# Design review: a minibinder against ribonuclease 3

The target is ribonuclease 3 from Pseudomonadota.

Target sequence: MASNILCRKIGYAFNHPKLLRQALTHRSHSLPHNERLEFLGDSILNCAVAGLIFRRFPDVTEGDLSRIRANLVNQQALAELAQTLELGGLIRFGEGELKSGGDRRPSILADTLEAVLGAIYLDGGFPEAERVVVSLFTPLLQGLDPQILSKDPKTLLQEYLQSRRLALPQYIVVAATGEAHQQQFQVECVVPKPSLRTAGTGASRRSAEQEAARQAYEQLQTQN

Starting binder: NEKEEIEINIVYRSRSRFMFIAEIFLRKVIEDGGEAGARKVRKKMEEGEARFARQIEEIRAKYA

Predicted starting complex, target first:
């Protein structure tokens, strides 16, 4: 009954329920307990999360990907995720461990979540384990959709105009001021039809063009 | 209330993880000269802040 609620929350139903029971068995309770499943689940989790962020952030460096993964899968993060899944109440403990608050201990909660993932891997294979990991971690990345952040304003403007079979914009540098290492560019974006001219500034020609394009795109959106 | 504190702390840590990742992405977008992209990321960060603040208000109301 309670474990069925967990399976619904994570979107996975076990073919071999004994694997889930083992994953939920703390070493204080009985054998087989969950520590070998935790070991396996740690590898599965790290691989699946790395895959998720690799695909989602194609322009982020390896060093930054490593920092993001560490932030997502540290003990505290896993314990909090386990808390939202209410895992503590599902874990089988020896009487002494439960009385000492084992059901609320962050290390035990994190380890159990990993053990559940290890059990899913043995029961359904890596694609099922990966799917569960992706479903659990994708909400933490909400609002950072690569589709929204991957298209620069010049590309958005170009696509808008091309879809309407209109002439492409032209970009004209109207001023470049300052020292070579502290230059500021002023650029105009000229859209022939509908007749529109916007301006942008930036530390580089490219960034100034992007700003001018953004303003043109936004004006075209409000004009419809 | 201990349950209220636990739920609020989860929201604060979720906010911290979100902002950490968003700032990495923001730095990358700024380095590439994408001011419009940077504004989109900052807009999402502001929307996130509002979302986390509403979540905290809802938790406090739940235990009021």
């Amino acid at each position: 009954m309670a474990s069925n609620i967990l399976c619904r929350k994570i979107g996975y139903a076990f073919n071999h329920p004994k694997l889930l029971r083992q994953a939920l068995t703390h070493r204080s309770h009985s054998l087989p307990h969950n520590e070998r499943l935790e070991f396996l689940g740690d590898s599965i989790l790290n691989c699946a999360v790395a895959g998720l962020i690799f695909r989602r952030f194609p322009d982020v460096t390896e060093g930054d990907l490593s920092r993001i993964r560490a932030n997502l899968v540290n003990q505290q993060a896993l314990a909090e995720l386990a808390q939202t899944l209410e895992l503590g109440g599902l874990i089988r403990f020896g009487e002494g461990e439960l009385k000492s608050g084992g059901d609320r201990r962050p290390s035990i909660l994190a380890d159990t979540l990993e053990a559940v993932l290890g059990a899913i891997y043995l029961d359904g294979g890596f694609p099922e384990a990966e799917r569960v990991v992706v479903s659990l971690f994708t909400p933490l990345l909400q609002g950072l959709d690569p589709q929204i952040l991957s298209k620069d304003p010049k590309t958005l403007l170009q696509e808008y105009l091309q879809s309407r079979r209109l002439a492409l914009p032209q970009y004209i540098v109207v001023a470049a001021t300052g020292e070579a290492h502290q230059q500021q560019f002023q650029v105009e974006c000229v859209v022939p039809k509908p007749s529109l001219r916007t301006a942008g500034t930036g530390a580089s020609r490219r960034s100034a063009e992007q700003e001018a394009a953004r303003q043109a795109y936004e004006q075209l959106q409000t004009q419809n | 209330n201990e349950k209220e504190e636990i739920e609020i702390n989860i929201v604060y840590r979720s906010r911290s993880r979100f902002m950490f990742i968003a700032e990495i992405f923001l730095r990358k977008v700024i380095e590439d000269g994408g001011e419009a992209g940077a504004r989109k990321v900052r807009k999402k960060m502001e929307e996130g802040e509002a979302r986390f603040a509403r979540q905290i208000e809802e938790i406090r109301a739940k235990y009021a």

Nothing here is measured: every structure and every effect on binding is a computed prediction.

## Ile10Asn and Arg13Gln

Both swaps sit on the binder's first helix, where Ile10 grazes target Glu80 and Gln83, and Arg13 lies against target Gln76 and forms a salt bridge with Glu80. Relative to the starting binder, this design is predicted to bind worse. It has no reliable pose, so contacts cannot explain the loss, and neither swap can be blamed alone. The starting binder remains the template, the best design so far, on which the next is built.

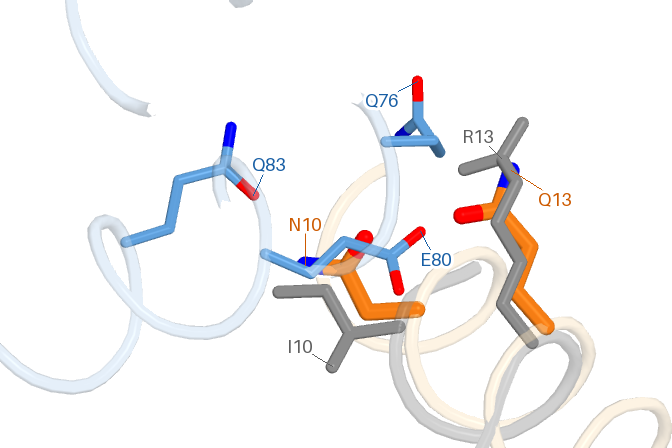
Arg13Gln and Ile10Asn are overlaid on the template's pose, with old side chains gray, new ones orange, and target Gln76, Glu80 and Gln83 blue. Each close-up shows one of several predicted models, with close polar atoms joined by dashes; only those that persist from model to model count as bonds in the text.

## Asp32Glu

Binder Asp32, late in the first helix, only brushes target Arg206. Against the target, the Asp32Glu form is predicted to perform on a par with the template. The longer acid finds no lasting partner, suggesting that this contact matters little. Asp32 stays.

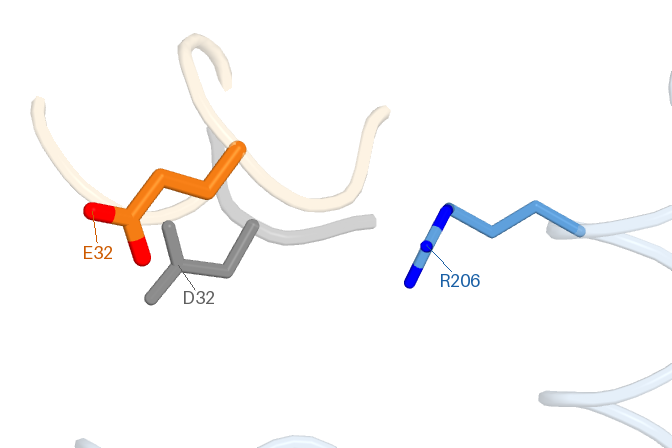
Asp32Glu is shown with target Arg206.

## Arg17Glu

Binder Arg17, midway along the first helix, rests on target Asn71 and Ala77 and pairs with Glu80. With Arg17Glu, the modelled binder appears to bind less tightly. No dependable pose emerges, but the charge reversal plausibly turns attraction to Glu80 into repulsion. The template keeps Arg17.

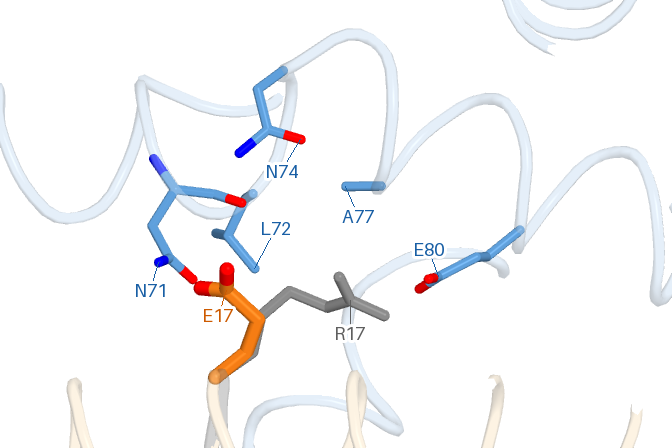
Arg17Glu is overlaid on the template's pose near target Asn71, Ala77 and Glu80.

## Arg13Gly

This swap removes the binder side chain that meets target Gln76 and bridges to Glu80. The mutation is predicted to boost affinity greatly, and the design becomes the template. Gly13 makes only glancing contact with Glu80, so the salt bridge is evidently dispensable. Glycine usually destabilizes a helix, but removing bulk here may let the helix sit more closely against the target.

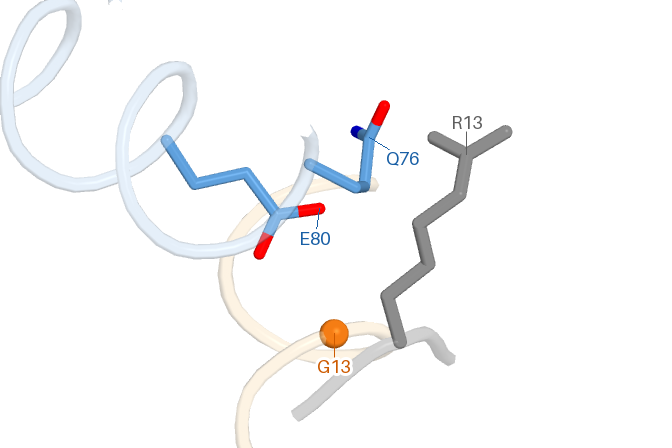
Arg13Gly is shown with target Gln76 and Glu80.

## Ile10Lys

In the new template, binder Ile10 rests firmly against target Glu80. After Ile10Lys, the binder is expected to show a large loss in affinity, and the swap is dropped. The design cannot be placed with confidence. Although lysine could in principle pair with Glu80, the compact nonpolar surface of isoleucine seems more useful here.

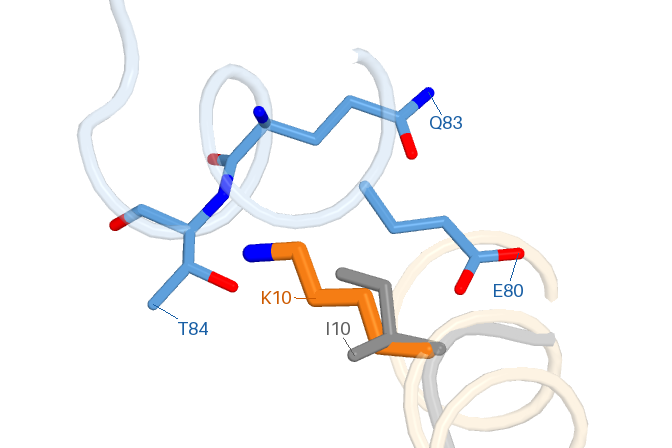
Ile10Lys is overlaid on the template's pose near target Glu80, Gln83 and Thr84.

## Lys40Arg

Lys40, on the binder's second helix, hydrogen-bonds to the backbone of target Ser150. If Lys40Arg is introduced, the predicted verdict for binding is improvement, and the swap is carried forward. Arg40 makes the same bond, so the contacts do not explain the gain. Its broad guanidinium group may simply offer the backbone better geometry.

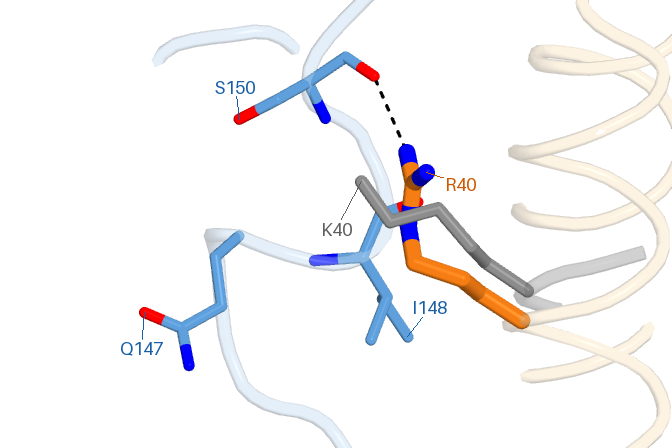
Lys40Arg is shown with target Gln147, Ile148 and Ser150.

## Arg51His

Farther along the second helix, binder Arg51 lies against target Gln142 and hydrogen-bonds to its backbone. Relative to the template, the Arg51His design is predicted to bind far worse. His51 holds no steady contact, while binder Ile24 loses target Arg67 and binder Phe25 loses target Ile148. Histidine is likely too short to maintain an anchor that steadies the wider interface. Arg51 stays.

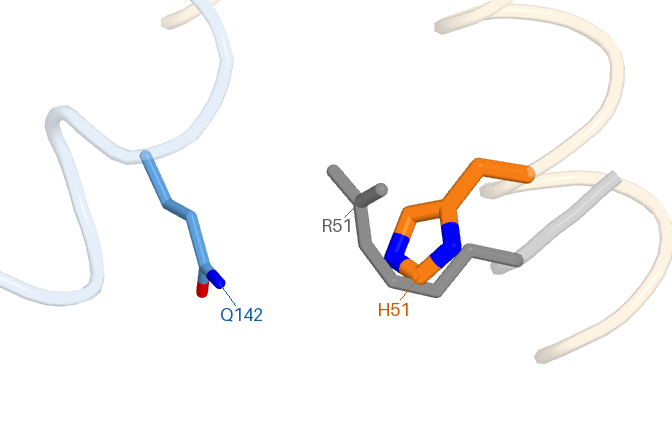
Arg51His is shown with target Gln142.

## Gly34Asn

Gly34, in the loop between the binder's helices, just reaches target Asp152. Against the target, the Gly34Asn form is computed to perform better than the template, and replaces it. Asn34 hydrogen-bonds to the backbone of target Ser150 and leans on Lys151. Binder Arg40 also gains hydrogen bonds to target Ser150 and the Gln147 backbone, plus contact with Ile148. A firmer hold on this target loop seems to outweigh the lost contact between binder Ile24 and target Ile68.

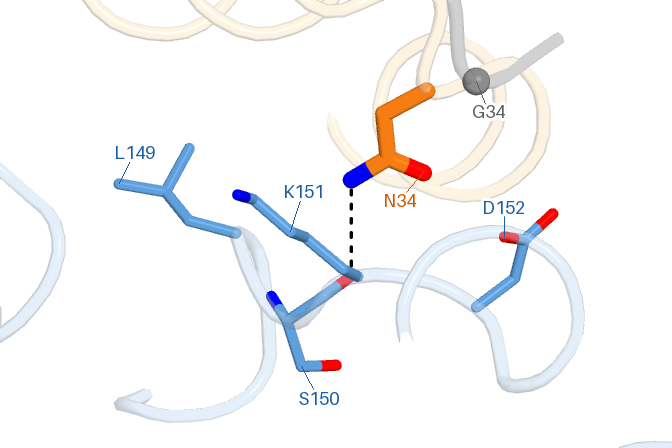
Gly34Asn is shown with target Leu149, Ser150, Lys151 and Asp152.

## Ile10Tyr and Phe25Tyr

Binder Ile10 sits on target Glu80, while Phe25, also in the first helix, occupies a hydrophobic patch of target Phe57, Val60, Ile68, Leu144, Ile148 and Leu149. With both tyrosines, the modelled binder appears to bind less tightly, so the template stands.

The pose shifts. Tyr10 adds target Leu81 and Thr84, but Tyr25 retains only Phe57, Val60 and Leu149. Some neighboring nonpolar contacts form, while binder Arg27 loses its salt bridge to target Asp64 and binder Arg40 its bond to target Gln147. A hydroxyl may suit the hydrophobic patch poorly, though either swap could be responsible.

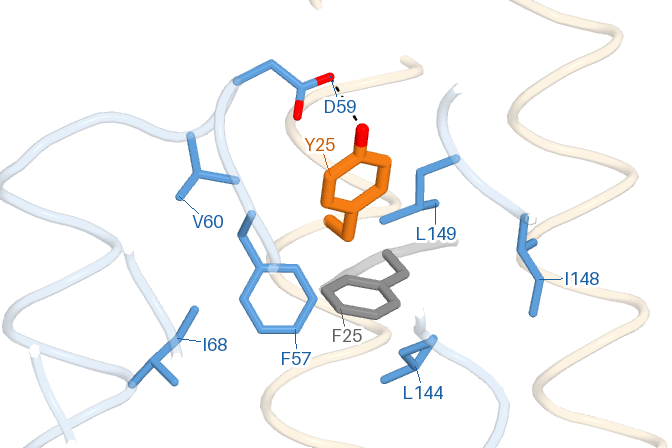
Phe25Tyr is shown with target Phe57, Val60, Ile68, Leu144, Ile148 and Leu149.

## Ile21Tyr and Val29Ile

On the binder's first helix, Ile21 nestles against target Ile68, Leu72 and Leu144, and Val29 skims target Leu149. The pair is predicted to compromise affinity severely and is discarded. Without a trustworthy pose the cause is uncertain, but a large, partly polar ring may not fit the space that Ile21 fills.

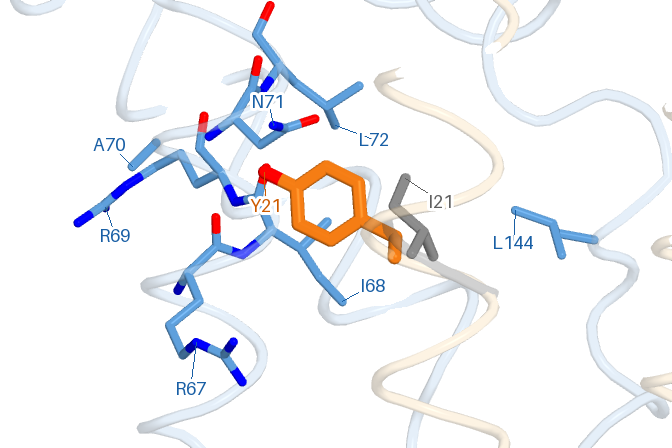
Ile21Tyr is overlaid on the template's pose near target Ile68, Asn71, Leu72 and Leu144.

## Arg17Leu and Phe18Tyr

Binder Arg17 touches target Ala77 and pairs with Glu80, and its neighbor Phe18 covers target Gly143 and Leu144. After these swaps, the binder is expected to show a large loss in affinity, and neither is kept.

Leu17 reaches target Asn71, Leu72 and Leu140, and Tyr18 adds a hydrogen bond to the Gly143 backbone. However, the salt bridge disappears, binder Lys44 leaves Gly143, and binder Arg51 loses its bond to target Gln142. Taken with Arg17Glu, this suggests that position 17 benefits from positive charge, although Tyr18 may share the blame.

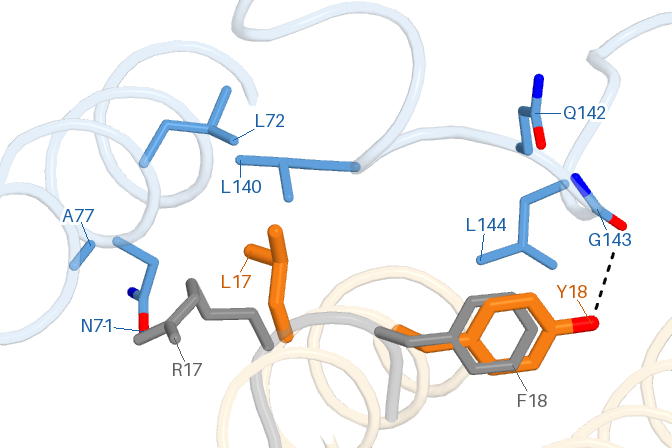
Arg17Leu and Phe18Tyr are shown with target Asn71, Leu72, Ala77, Leu140, Gly143 and Leu144.

## Phe18Tyr and Phe20Gln

Binder Phe18 rests on target Gly143 and Leu144, while binder Phe20 lies across target Arg67 and Asn71. If both swaps are introduced, the computed verdict is impairment, leaving the template unchanged. Tyr18 keeps only Leu144, Gln20 trades the ring's packing for a hydrogen bond to Asn71, and binder Phe25 loses target Val60. The polar bond may not repay the lost surface, but the swaps' effects cannot be separated.

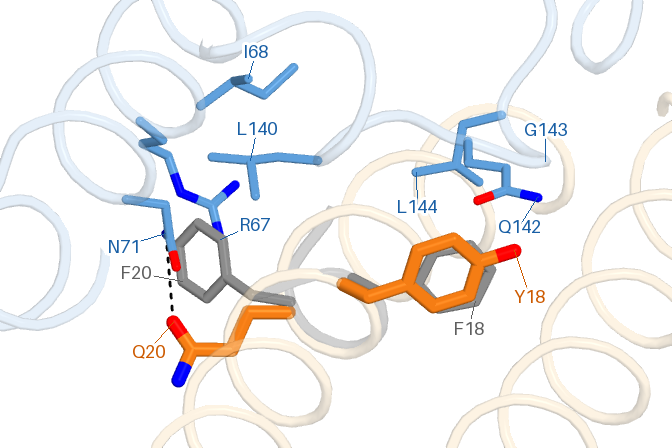
Phe18Tyr and Phe20Gln are shown with target Arg67, Asn71, Gly143 and Leu144.

## Phe20Met and Ala36Gly

Binder Phe20 spans target Arg67 and Asn71, whereas Ala36, in the binder's second helix, has no regular partner. Relative to the template, this design is expected to bind worse, and it is set aside. Met20 keeps only Asn71, and Gly36 grazes target Asp152. Binder Arg17 gains contact with Asn71, but binder Arg40 lets go of target Gln147 and Ile148. Either the missing ring or a helix loosened by glycine could account for the loss.

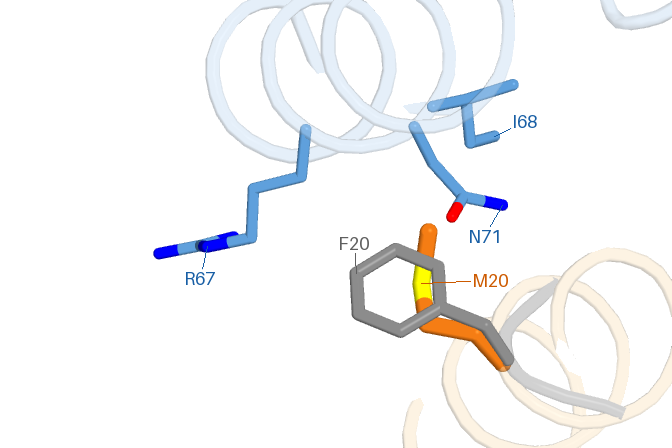
Phe20Met is shown with target Arg67, Ile68 and Asn71.

## Arg27His

Arg27, on the binder's first helix, bridges to target Asp64 but also sits near the like charge of target Arg67. The Arg27His mutation is predicted to spare affinity. His27 makes no persistent contact, and binder Lys28 loses a backbone bond to target Asp59, while binder Arg40 leaves target Ile148. Removing an attraction and a repulsion together may roughly cancel out. The template retains Arg27.

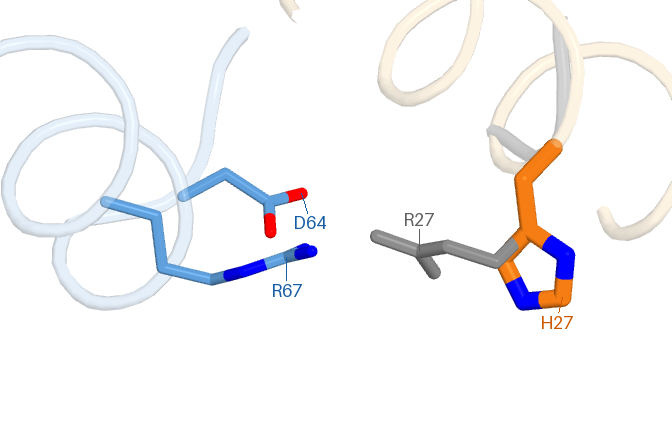
Arg27His is shown with target Asp64 and Arg67.

## Phe25Leu and Val29Ala

Binder Phe25 fills the hydrophobic patch around target Phe57 and Leu144, and Val29, a helical turn away, brushes target Leu149. After both swaps, the binder is expected to show a gain in affinity, and the design becomes the template.

Leu25 keeps Phe57, Leu144 and Leu149, and Ala29 still skims Leu149. Binder Arg17, Ile21 and Ile24 gain target Leu72, Phe57 and Ile68 respectively, while binder Phe18 and Lys28 lose target Gly143 and Asp59. Smaller side chains may let the helix settle better. Yet the same gains appear with Ile10Tyr and Phe25Tyr, so they cannot be the whole explanation, and neither swap earns the credit alone.

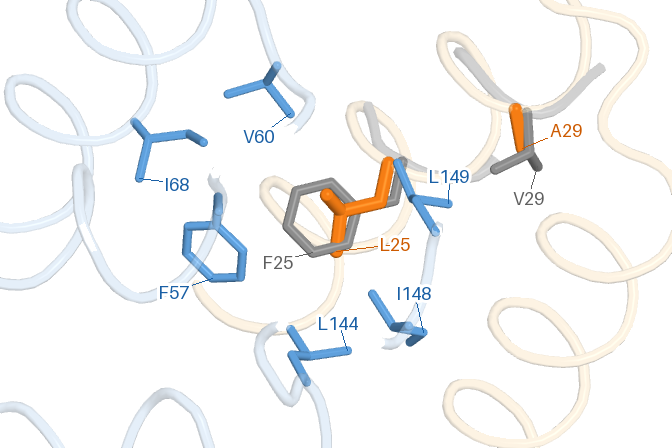
Phe25Leu and Val29Ala are shown with target Phe57, Ile68, Leu144 and Leu149.

## The resulting design

The best design carries Arg13Gly, Phe25Leu, Val29Ala, Gly34Asn and Lys40Arg. It is predicted to bind far better than the starting binder, with a confidently modelled interface.

Final sequence: NEKEEIEINIVYGSRSRFMFIAEILLRKAIEDGNEAGARRVRKKMEEGEARFARQIEEIRAKYA

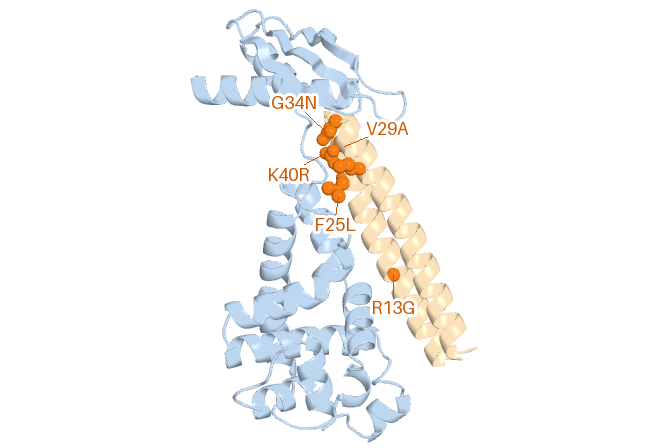
The final complex shows the target in pale blue and the binder in pale orange, with side chains that differ from the start as orange spheres.

## What this target wants

The predictions favor a nonpolar face on the binder's first helix. Phe18, Ile21, Ile24 and Leu25 together cover target Phe57, Ile68, Leu72, Leu144 and Leu149, while binder Phe20 lies across target Arg67 and Asn71. Near target Glu80, the preferred binder residues are isoleucine at 10, a positive arginine at 17 and glycine at 13.

Along the target loop from Gln142 to Ser150, the predictions favor side chains that donate hydrogen bonds to the backbone: asparagine at binder position 34 and long arginines at 40 and 51. Positions 27 and 32 tolerate the swaps tried.

The predictions disfavor lysine at 10, an acid at 17 and histidine at 51. Tyrosines on the nonpolar face and replacements for Phe20 also look best avoided, though that evidence comes only from paired swaps.